# A minibinder against a SipL SPOCS domain-containing protein

The binder covers a face of the target built mostly of strands, where exposed aromatic rings flank an acidic patch and loops line the rim. The target is a SipL SPOCS domain-containing protein from Bacillota, and the binder is a 77-residue, two-helix miniprotein.

Target: MDSNVKNLVEGIGIATSFPEDPKYFTQLSIPETLIIPKPKPDMEQLLSVAVEAVVESTKLIETPIALSNEGQNLSGCKLIVEIKLREKVKYVADEPTQTVHAAHYENVLRSVFIIVPCEVNGQPVRNLLSRKKVVVTPYIEDIYAEMVDARTIFKNITIFVNVKFLSCTSNP

Starting binder: QPEDPDSPEYRLRQALEALARAAAQMVRAIRAIEHESRGGGDSEEAEEAIRAVLERFERRAERIVRWYLRFLRQQQQ

In silico complex, binder last:
């Protein structure tokens, strides 16, 4: 519905819904240049770019409360999240048959920081993380892509990465 | 950088940075449509494409502002 404008490359994987009231999150752009690999034919027309964002790892960094050498208080908790992009492009080949070809990419592994509280409802986030009560969800906000030349695609995505802390109930 | 993720100052900066990213992507897309249109393309198709890009930006911007305003109202409690 939203990516089918005639003058735009179709972006596949853009999120259709977002959290109503996110509390802990980050947003970023991830640009990339894609080269069509050699056994595949030259591109006449870029049709679509599909992107899936996958969380590879989540780690907690606890910055101790300390004065820096410049006298600043340094404290806080951060999640370090590694996000991998799985990508597929479809294009019309520059050849007599003008068949549709696809290429796959998995070259992006991006580390992002999300500032989080050190405790949620009295529970240290380190405990929530070890108990699998920290859910990190990436949402692709938009995909822009353009054909640069017969073998080169530029794309840029914007991505929203949300952290949700699941409640810990004492009820068995 | 040590920050309080629940502070109004932090949340405002997040919102402004998100708006800037959305605007930058909108501008890049519009420039690409205009460049392609100069190559003899249909001006009605270009106008429709630009409108679609603007609409996507408007949806993203509205979401960013809504999240920030909701945060502010919760701080009033």
């Amino acid at each position: 519905m939203d990516s089918n404008v005639k003058n735009l490359v179709e972006g596949i994987g853009i999120a259709t819904s977002f959290p109503e009231d996110p509390k802990y999150f980050t947003q970023l752009s991830i640009p990339e240049t894609l080269i069509i690999p050699k056994p595949k034919p030259d591109m006449e027309q870029l049709l679509s770019v599909a992107v899936e964002a996958v969380v590879e790892s989540t780690k907690l960094i606890e910055t101790p409360i300390a004065l820096s050498n410049e006298g600043q208080n340094l404290s806080g908790c951060k999640l370090i999240v590694e996000i991998k992009l799985r990508e597929k492009v479809k294009y019309v080949a520059d050849e007599p048959t003008q068949t549709v070809h696809a290429a796959h990419y998995e070259n992006v592994l991006r580390s992002v920081f999300i500032i989080v509280p050190c405790e949620v409802n009295g529970q240290p986030v380190r405990n929530l993380l070890s108990r699998k009560k920290v859910v990190v969800t990436p949402y692709i906000e938009d995909i822009y892509a353009e054909m640069v030349d017969a073998r080169t695609i530029f794309k840029n995505i914007t991505i929203f990465v949300n952290v949700k802390f699941l409640s810990c109930t004492s009820n068995p | 950088q040590p920050e309080d993720p629940d502070s109004p100052e932090y949340r405002l900066r997040q919102a402004l940075e998100a708006l800037a990213r959305a605007a930058a992507q909108m501008v890049r897309a519009i420039r690409a449509i205009e460049h392609e249109s100069r190559g003899g393309g249909d001006s009605e198709e270009a106008e429709e494409a630009i409108r679609a890009v603007l609409e996507r930006f408007e949806r993203r911007a509205e979401r960013i502002v809504r999240w920030y305003l909701r945060f502010l109202r919760q701080q009033q409690q």

Every structure and change in binding described here is computed, not measured.

## Ile33Ala and Glu45Asn

The first design has alanine in place of Ile33 and asparagine in place of Glu45. The isoleucine rests against target Leu8, while the glutamate only grazes target Lys6 and Asn7. Predicted binding is severely impaired, and no reliable placement emerges. Losing hydrophobic bulk may matter, but the two mutations cannot be separated.

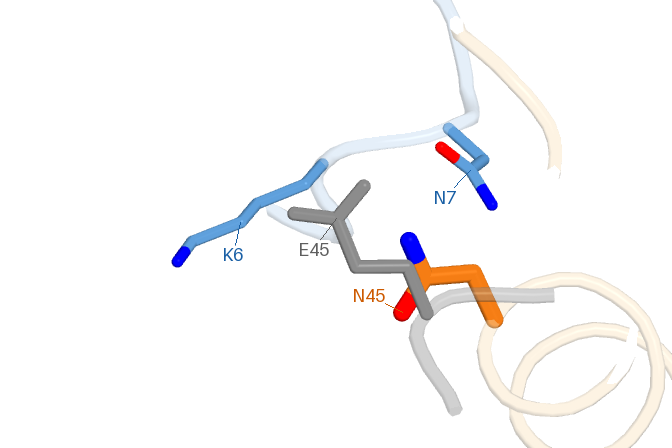
Asn45 overlaid on the earlier pose near target Lys6 and Asn7, with the old side chain gray, the new one orange and target residues blue. Here and below, any dashes link polar atoms that lie close in one sampled model; the text counts only contacts that most of the models share.

## Ala18Val and Ala49Ser

Valine in place of Ala18 comes with serine in place of Ala49. The alanines brush target Gln27 and target Val5 and Asn7, respectively. Modelled binding is much lower. Val18 presses against target Gln27 and Ser49 stays peripheral, while binder Arg11 and Arg21 lose their packing with target Phe25 and Leu28. The branched valine may push the first helix away.

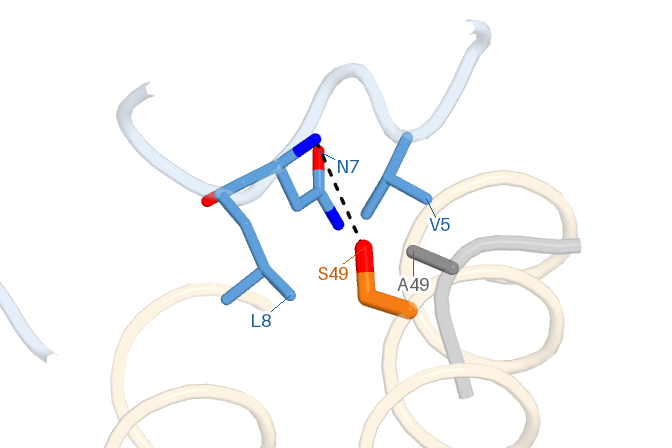
Ser49 beside target Val5, Asn7 and Leu8.

## Ala52Asn and Arg56Glu

Here we have asparagine in place of Ala52, which has no lasting contact, and glutamate in place of Arg56, which forms a salt bridge with target Asp142. There is reason to expect far weaker binding. The binder finds no dependable position, plausibly because Glu56 turns attraction into repulsion, though Asn52 may contribute.

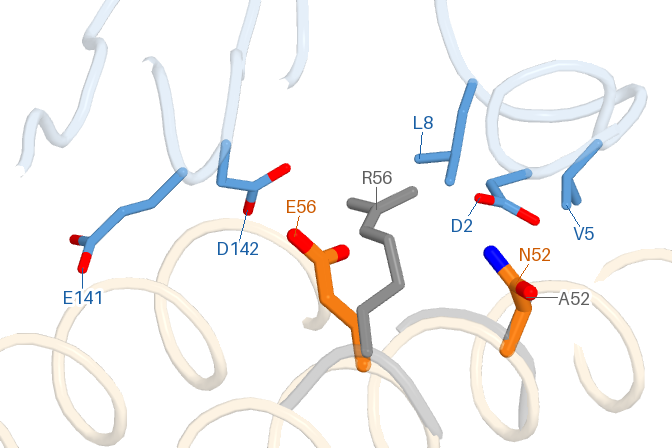
Glu56 and Asn52 overlaid on the earlier pose, with target Asp2, Val5, Leu8, Glu141 and Asp142.

## Arg28Phe

This design carries phenylalanine in place of Arg28, which lies against target Tyr144 and Phe154 and pairs with target Glu146. The predicted interaction is weaker than that of the best design so far. Phe28 keeps both aromatic neighbours but cannot form the salt bridge, and binder Arg70 loses its hydrogen bond to the backbone of target Glu20. Arginine probably fits better by offering both packing surface and charge.

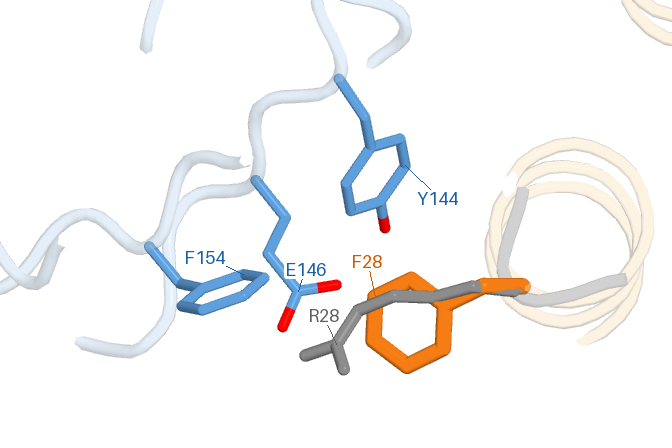
Phe28 with target Tyr144, Glu146 and Phe154.

## Pro2Ala and Trp67Leu

Alanine in place of Pro2 accompanies leucine in place of Trp67. The proline touches target Leu74; the tryptophan nestles among target Phe18, Pro22 and Phe160 and hydrogen-bonds to the backbone of target Pro19. Computed binding is badly impaired, with no convincing complex. I suspect the leucine, which lacks both the broad ring and its NH donor, but it is not tested alone.

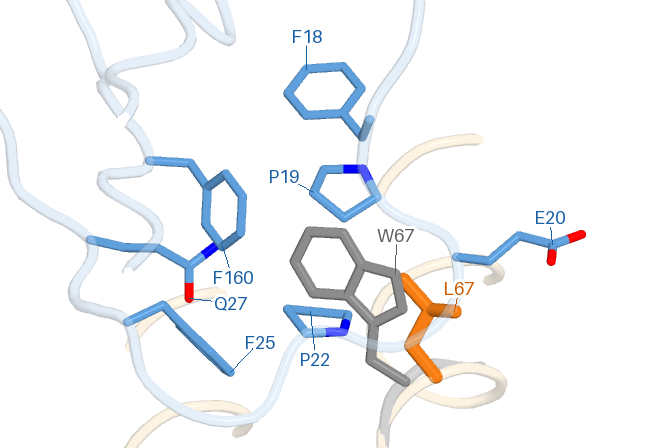
Leu67 overlaid on the earlier pose, amid target Phe18, Pro19, Pro22 and Phe160.

## Gln74Tyr

Next is tyrosine in place of Gln74, whose amide hydrogen-bonds to target Asp21 and Lys23. Predicted binding is far lower. The binder adopts another pose, with Tyr74 against target Phe25. The ring apparently cannot reproduce the amide's bonds to this polar loop.

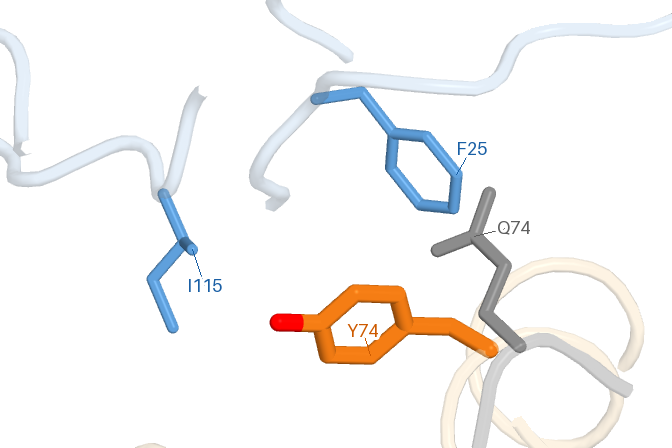
Tyr74 near target Phe25 and Ile115, with the old binder overlaid on the new pose.

## Arg60Glu

Now we have glutamate in place of Arg60. The arginine forms salt bridges with target Glu141 and Asp142 and a hydrogen bond with target Thr158. We can expect much weaker binding. No trustworthy arrangement appears, probably because the new carboxylate faces the target's own carboxylates.

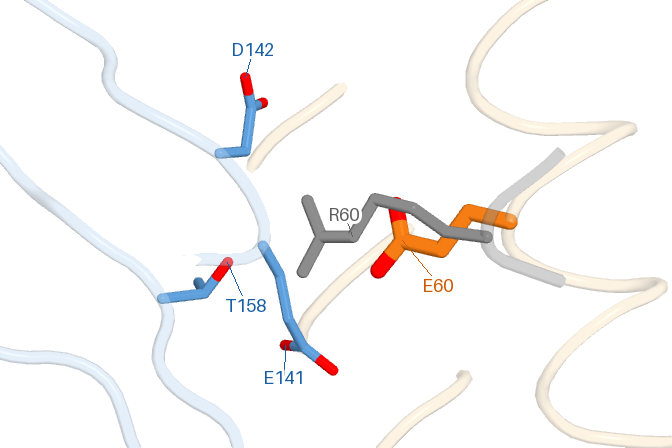
Glu60 overlaid on the earlier pose, with target Glu141, Asp142 and Thr158.

## Arg59Ser

This design has serine in place of Arg59, which makes no persistent contact. The modelled interaction roughly matches that of the best design so far. Ser59 also stays clear of the target. Binder Arg21 loses its packing with target Gln27, and binder Arg28 its bridge to target Glu146, at little apparent cost. The starting design remains the reference.

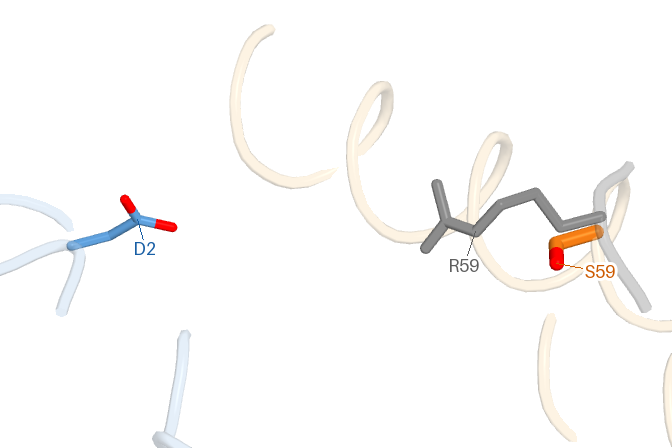
Ser59 with target Asp2.

## Arg60Gln

With glutamine in place of Arg60, we return to the residue that engages target Glu141, Asp142 and Thr158. Predicted binding is improved, and the mutation is carried forward.

Gln60 only skims those residues. Binder Gln25 gains a hydrogen bond to the backbone of target Asn156 and binder Glu36 meets target Asn7, while binder Arg28 and Arg70 lose their bonds to target Glu146 and Glu20. So the salt bridges at position 60 seem dispensable. A shorter, neutral amide may let the helices settle without the repulsion that glutamate would bring.

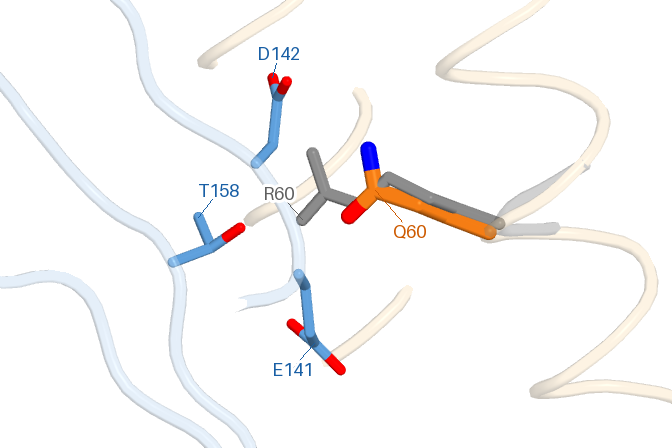
Gln60 with target Glu141, Asp142 and Thr158.

## Ile33Gly

On the Gln60 background comes glycine in place of Ile33, which now only grazes target Asn7. Computed binding is much lower, and the placement becomes uncertain. So light a contact hardly explains this. Since the design with Ala33 also suffers, the isoleucine may support the binder's own fold, and glycine tends to destabilize helices.

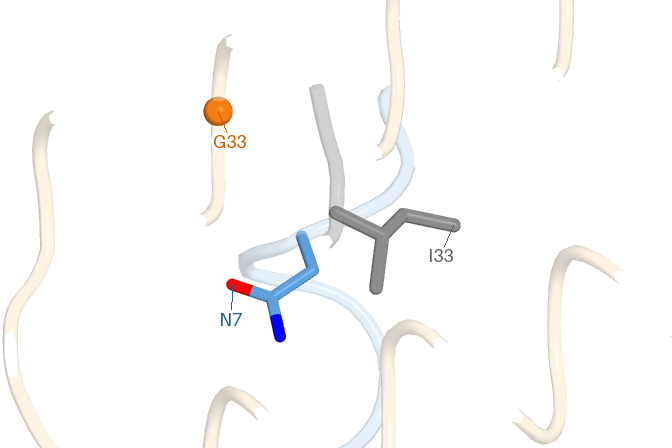
Gly33 overlaid on the earlier pose near target Asn7.

## Arg66Ala

Here the mutation is alanine in place of Arg66, a residue without a regular target partner. There is reason to expect far weaker binding. Ala66 has no partner either, while binder Arg11 gains contacts with target Lys23 and binder Gln60 bonds to target Thr158. The contacts do not explain the drop.

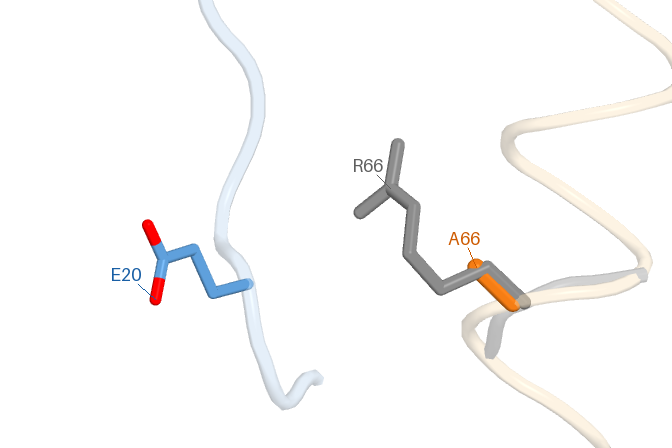
Ala66 with target Glu20.

## Ala22His and Arg63Lys

Histidine in place of Ala22 is paired with lysine in place of Arg63. The alanine has no lasting contact; the arginine lies against target Phe18 and bridges to target Glu141. The predicted interaction is stronger than that of the best design so far, and both mutations join Gln60.

His22 hydrogen-bonds to target Glu141 and touches target Thr158, while Lys63 keeps the arginine's partners. Binder Gln60 now bonds to the backbone of target Glu141, and binder Arg28 regains target Glu146, although binder Glu3 and Glu36 lose peripheral contacts. Gathering donors around the target's Glu141 probably helps, but neither mutation can take the credit alone.

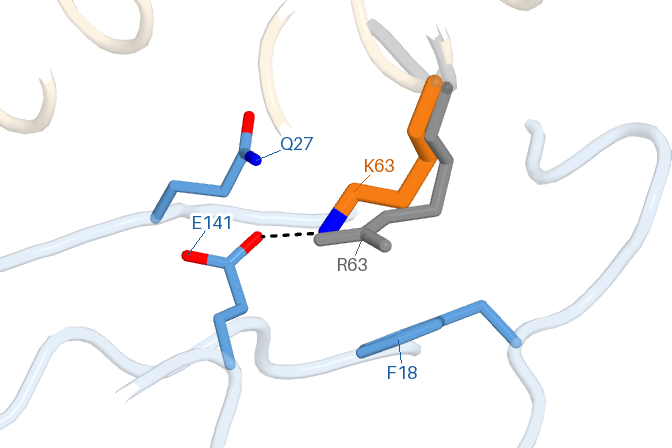
Lys63 with target Phe18, Gln27 and Glu141.

## Tyr10Phe

This design adds phenylalanine in place of Tyr10, whose ring rests on target Ile115. Modelled binding is severely impaired. The binder shifts and Phe10 loses touch with the target, though binder Arg70 gains a salt bridge to target Asp21. Only a hydroxyl is removed, so it may help seat the ring, but no hydrogen bond to the target accounts for this.

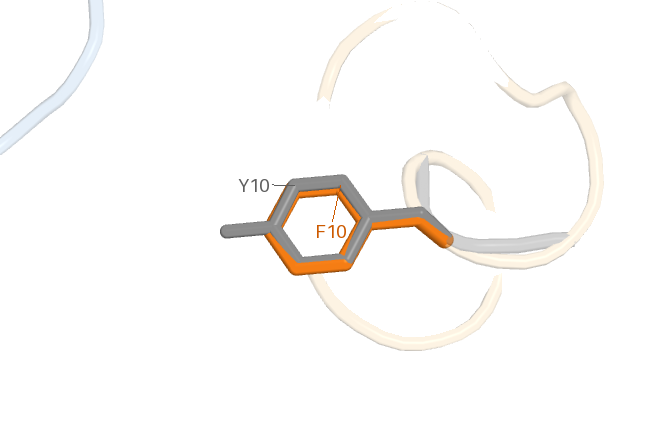
Phe10, with the old binder overlaid on the new pose and no target residue close enough to draw.

## Ala29Ser and Lys63Glu

Serine in place of Ala29 comes with glutamate in place of Lys63. The alanine sits against target Tyr144, and the lysine engages target Phe18 and Glu141. Predicted binding is far lower, with no well-defined complex. Repulsion between Glu63 and target Glu141 is a likely cause, though a polar serine against the ring could add to it.

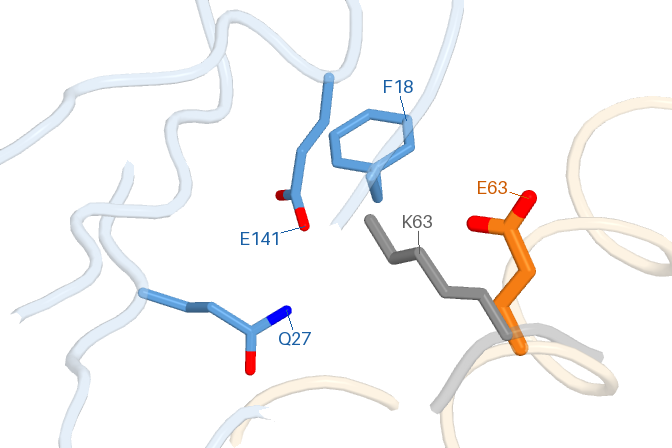
Glu63 overlaid on the earlier pose, with target Phe18, Gln27 and Glu141.

## Gln25Asp and Arg70Ala

Next come aspartate in place of Gln25 and alanine in place of Arg70. The glutamine lies against target Tyr144 and hydrogen-bonds to target Asn156; the arginine touches target Asp21. We can expect much weaker binding. The binder has no reliable placement. Both mutations make it more negative beside acidic target residues, so either could be responsible.

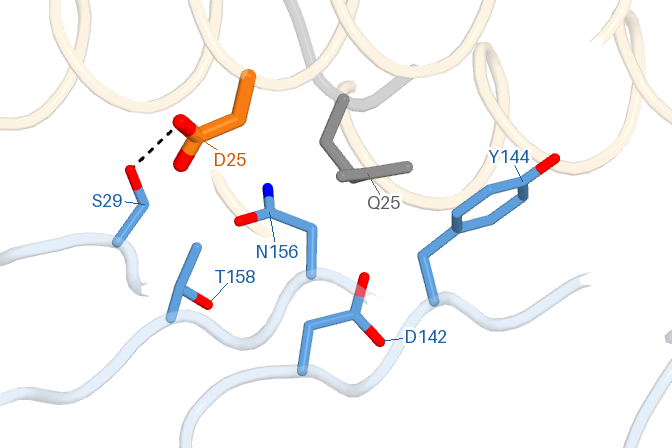
Asp25 with target Asp142, Tyr144, Asn156 and Thr158.

## Arg56Tyr and Lys63Ile

Here we have tyrosine in place of Arg56, which bridges to target Asp142, and isoleucine in place of Lys63, which meets target Phe18 and Glu141. The computed interaction is far weaker than that of the best design so far. In a different pose, Tyr56 reaches target Tyr144 and Asn156, and Ile63 lies against target Glu141 and Asp142. That packing seems a poor exchange for the salt bridges.

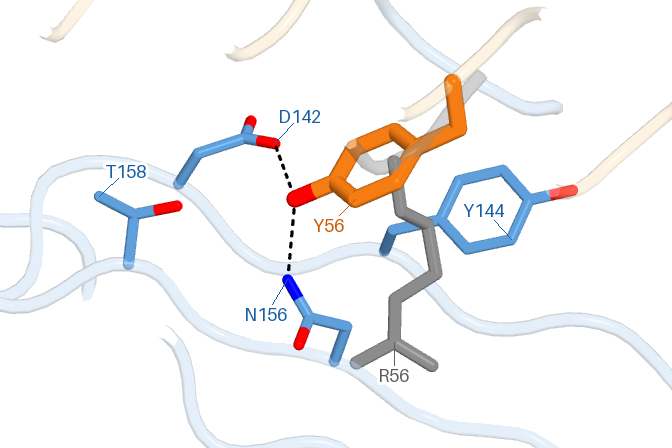
Tyr56 with target Asp142, Tyr144, Asn156 and Thr158, the old binder overlaid on the new pose.

## Ala18Gln and Ala49Gly

This design has glutamine in place of Ala18, which now sits against target Gln27, and glycine in place of Ala49, which brushes target Leu8. Predicted binding is impaired. The binder docks differently, with Gln18 hydrogen-bonding to target Asp142 and Asn156 and Gly49 out of contact. As with valine, position 18 may lack room, but both designs also change position 49.

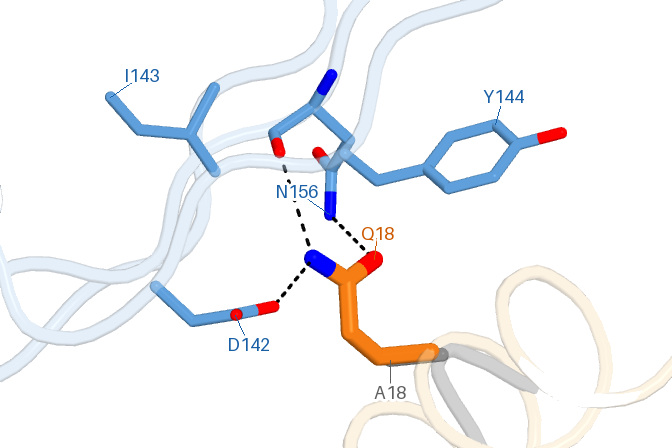
Gln18 with target Asp142, Ile143, Tyr144 and Asn156, the old binder overlaid on the new pose.

## What this target wants from a binder

The best design overall carries His22, Gln60 and Lys63. It has a confidently modelled interface and is predicted to bind better than the starting design.

Final binder: QPEDPDSPEYRLRQALEALARHAAQMVRAIRAIEHESRGGGDSEEAEEAIRAVLERFERQAEKIVRWYLRFLRQQQQ

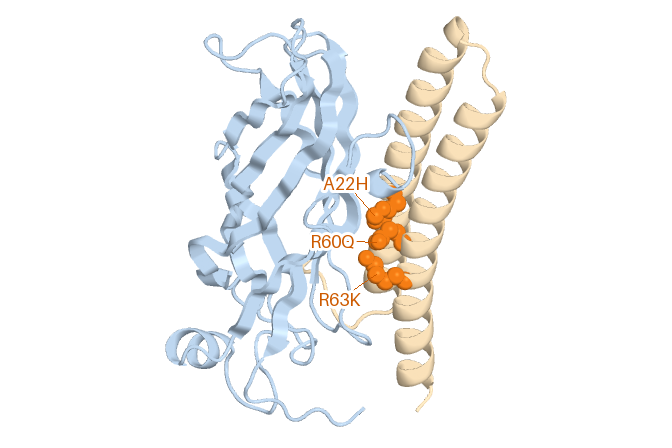
The final complex, with the target pale blue, the binder pale orange and the side chains that differ from the start as orange spheres.

Around target Glu141 and Asp142, the predictions favor positive charges at binder positions 56 and 63, neutral glutamine at 60, and histidine at 22, tested only alongside Lys63. Against target Tyr144 and its neighbours, they favor keeping binder Gln25, Ala29 and the dual-purpose Arg28.

At the target's loops, they favor binder Trp67 for its ring and donor, Gln74 for its amide, and Tyr10 with its hydroxyl. Binder Gln14 and Arg21 bond to the backbone of target Phe25 and Gln27, though neither is varied.

The predictions argue against acids facing the acidic patch and, less certainly, against bulk at binder position 18. They also discourage trimming binder Ile33 or Arg66, however little these touch the target.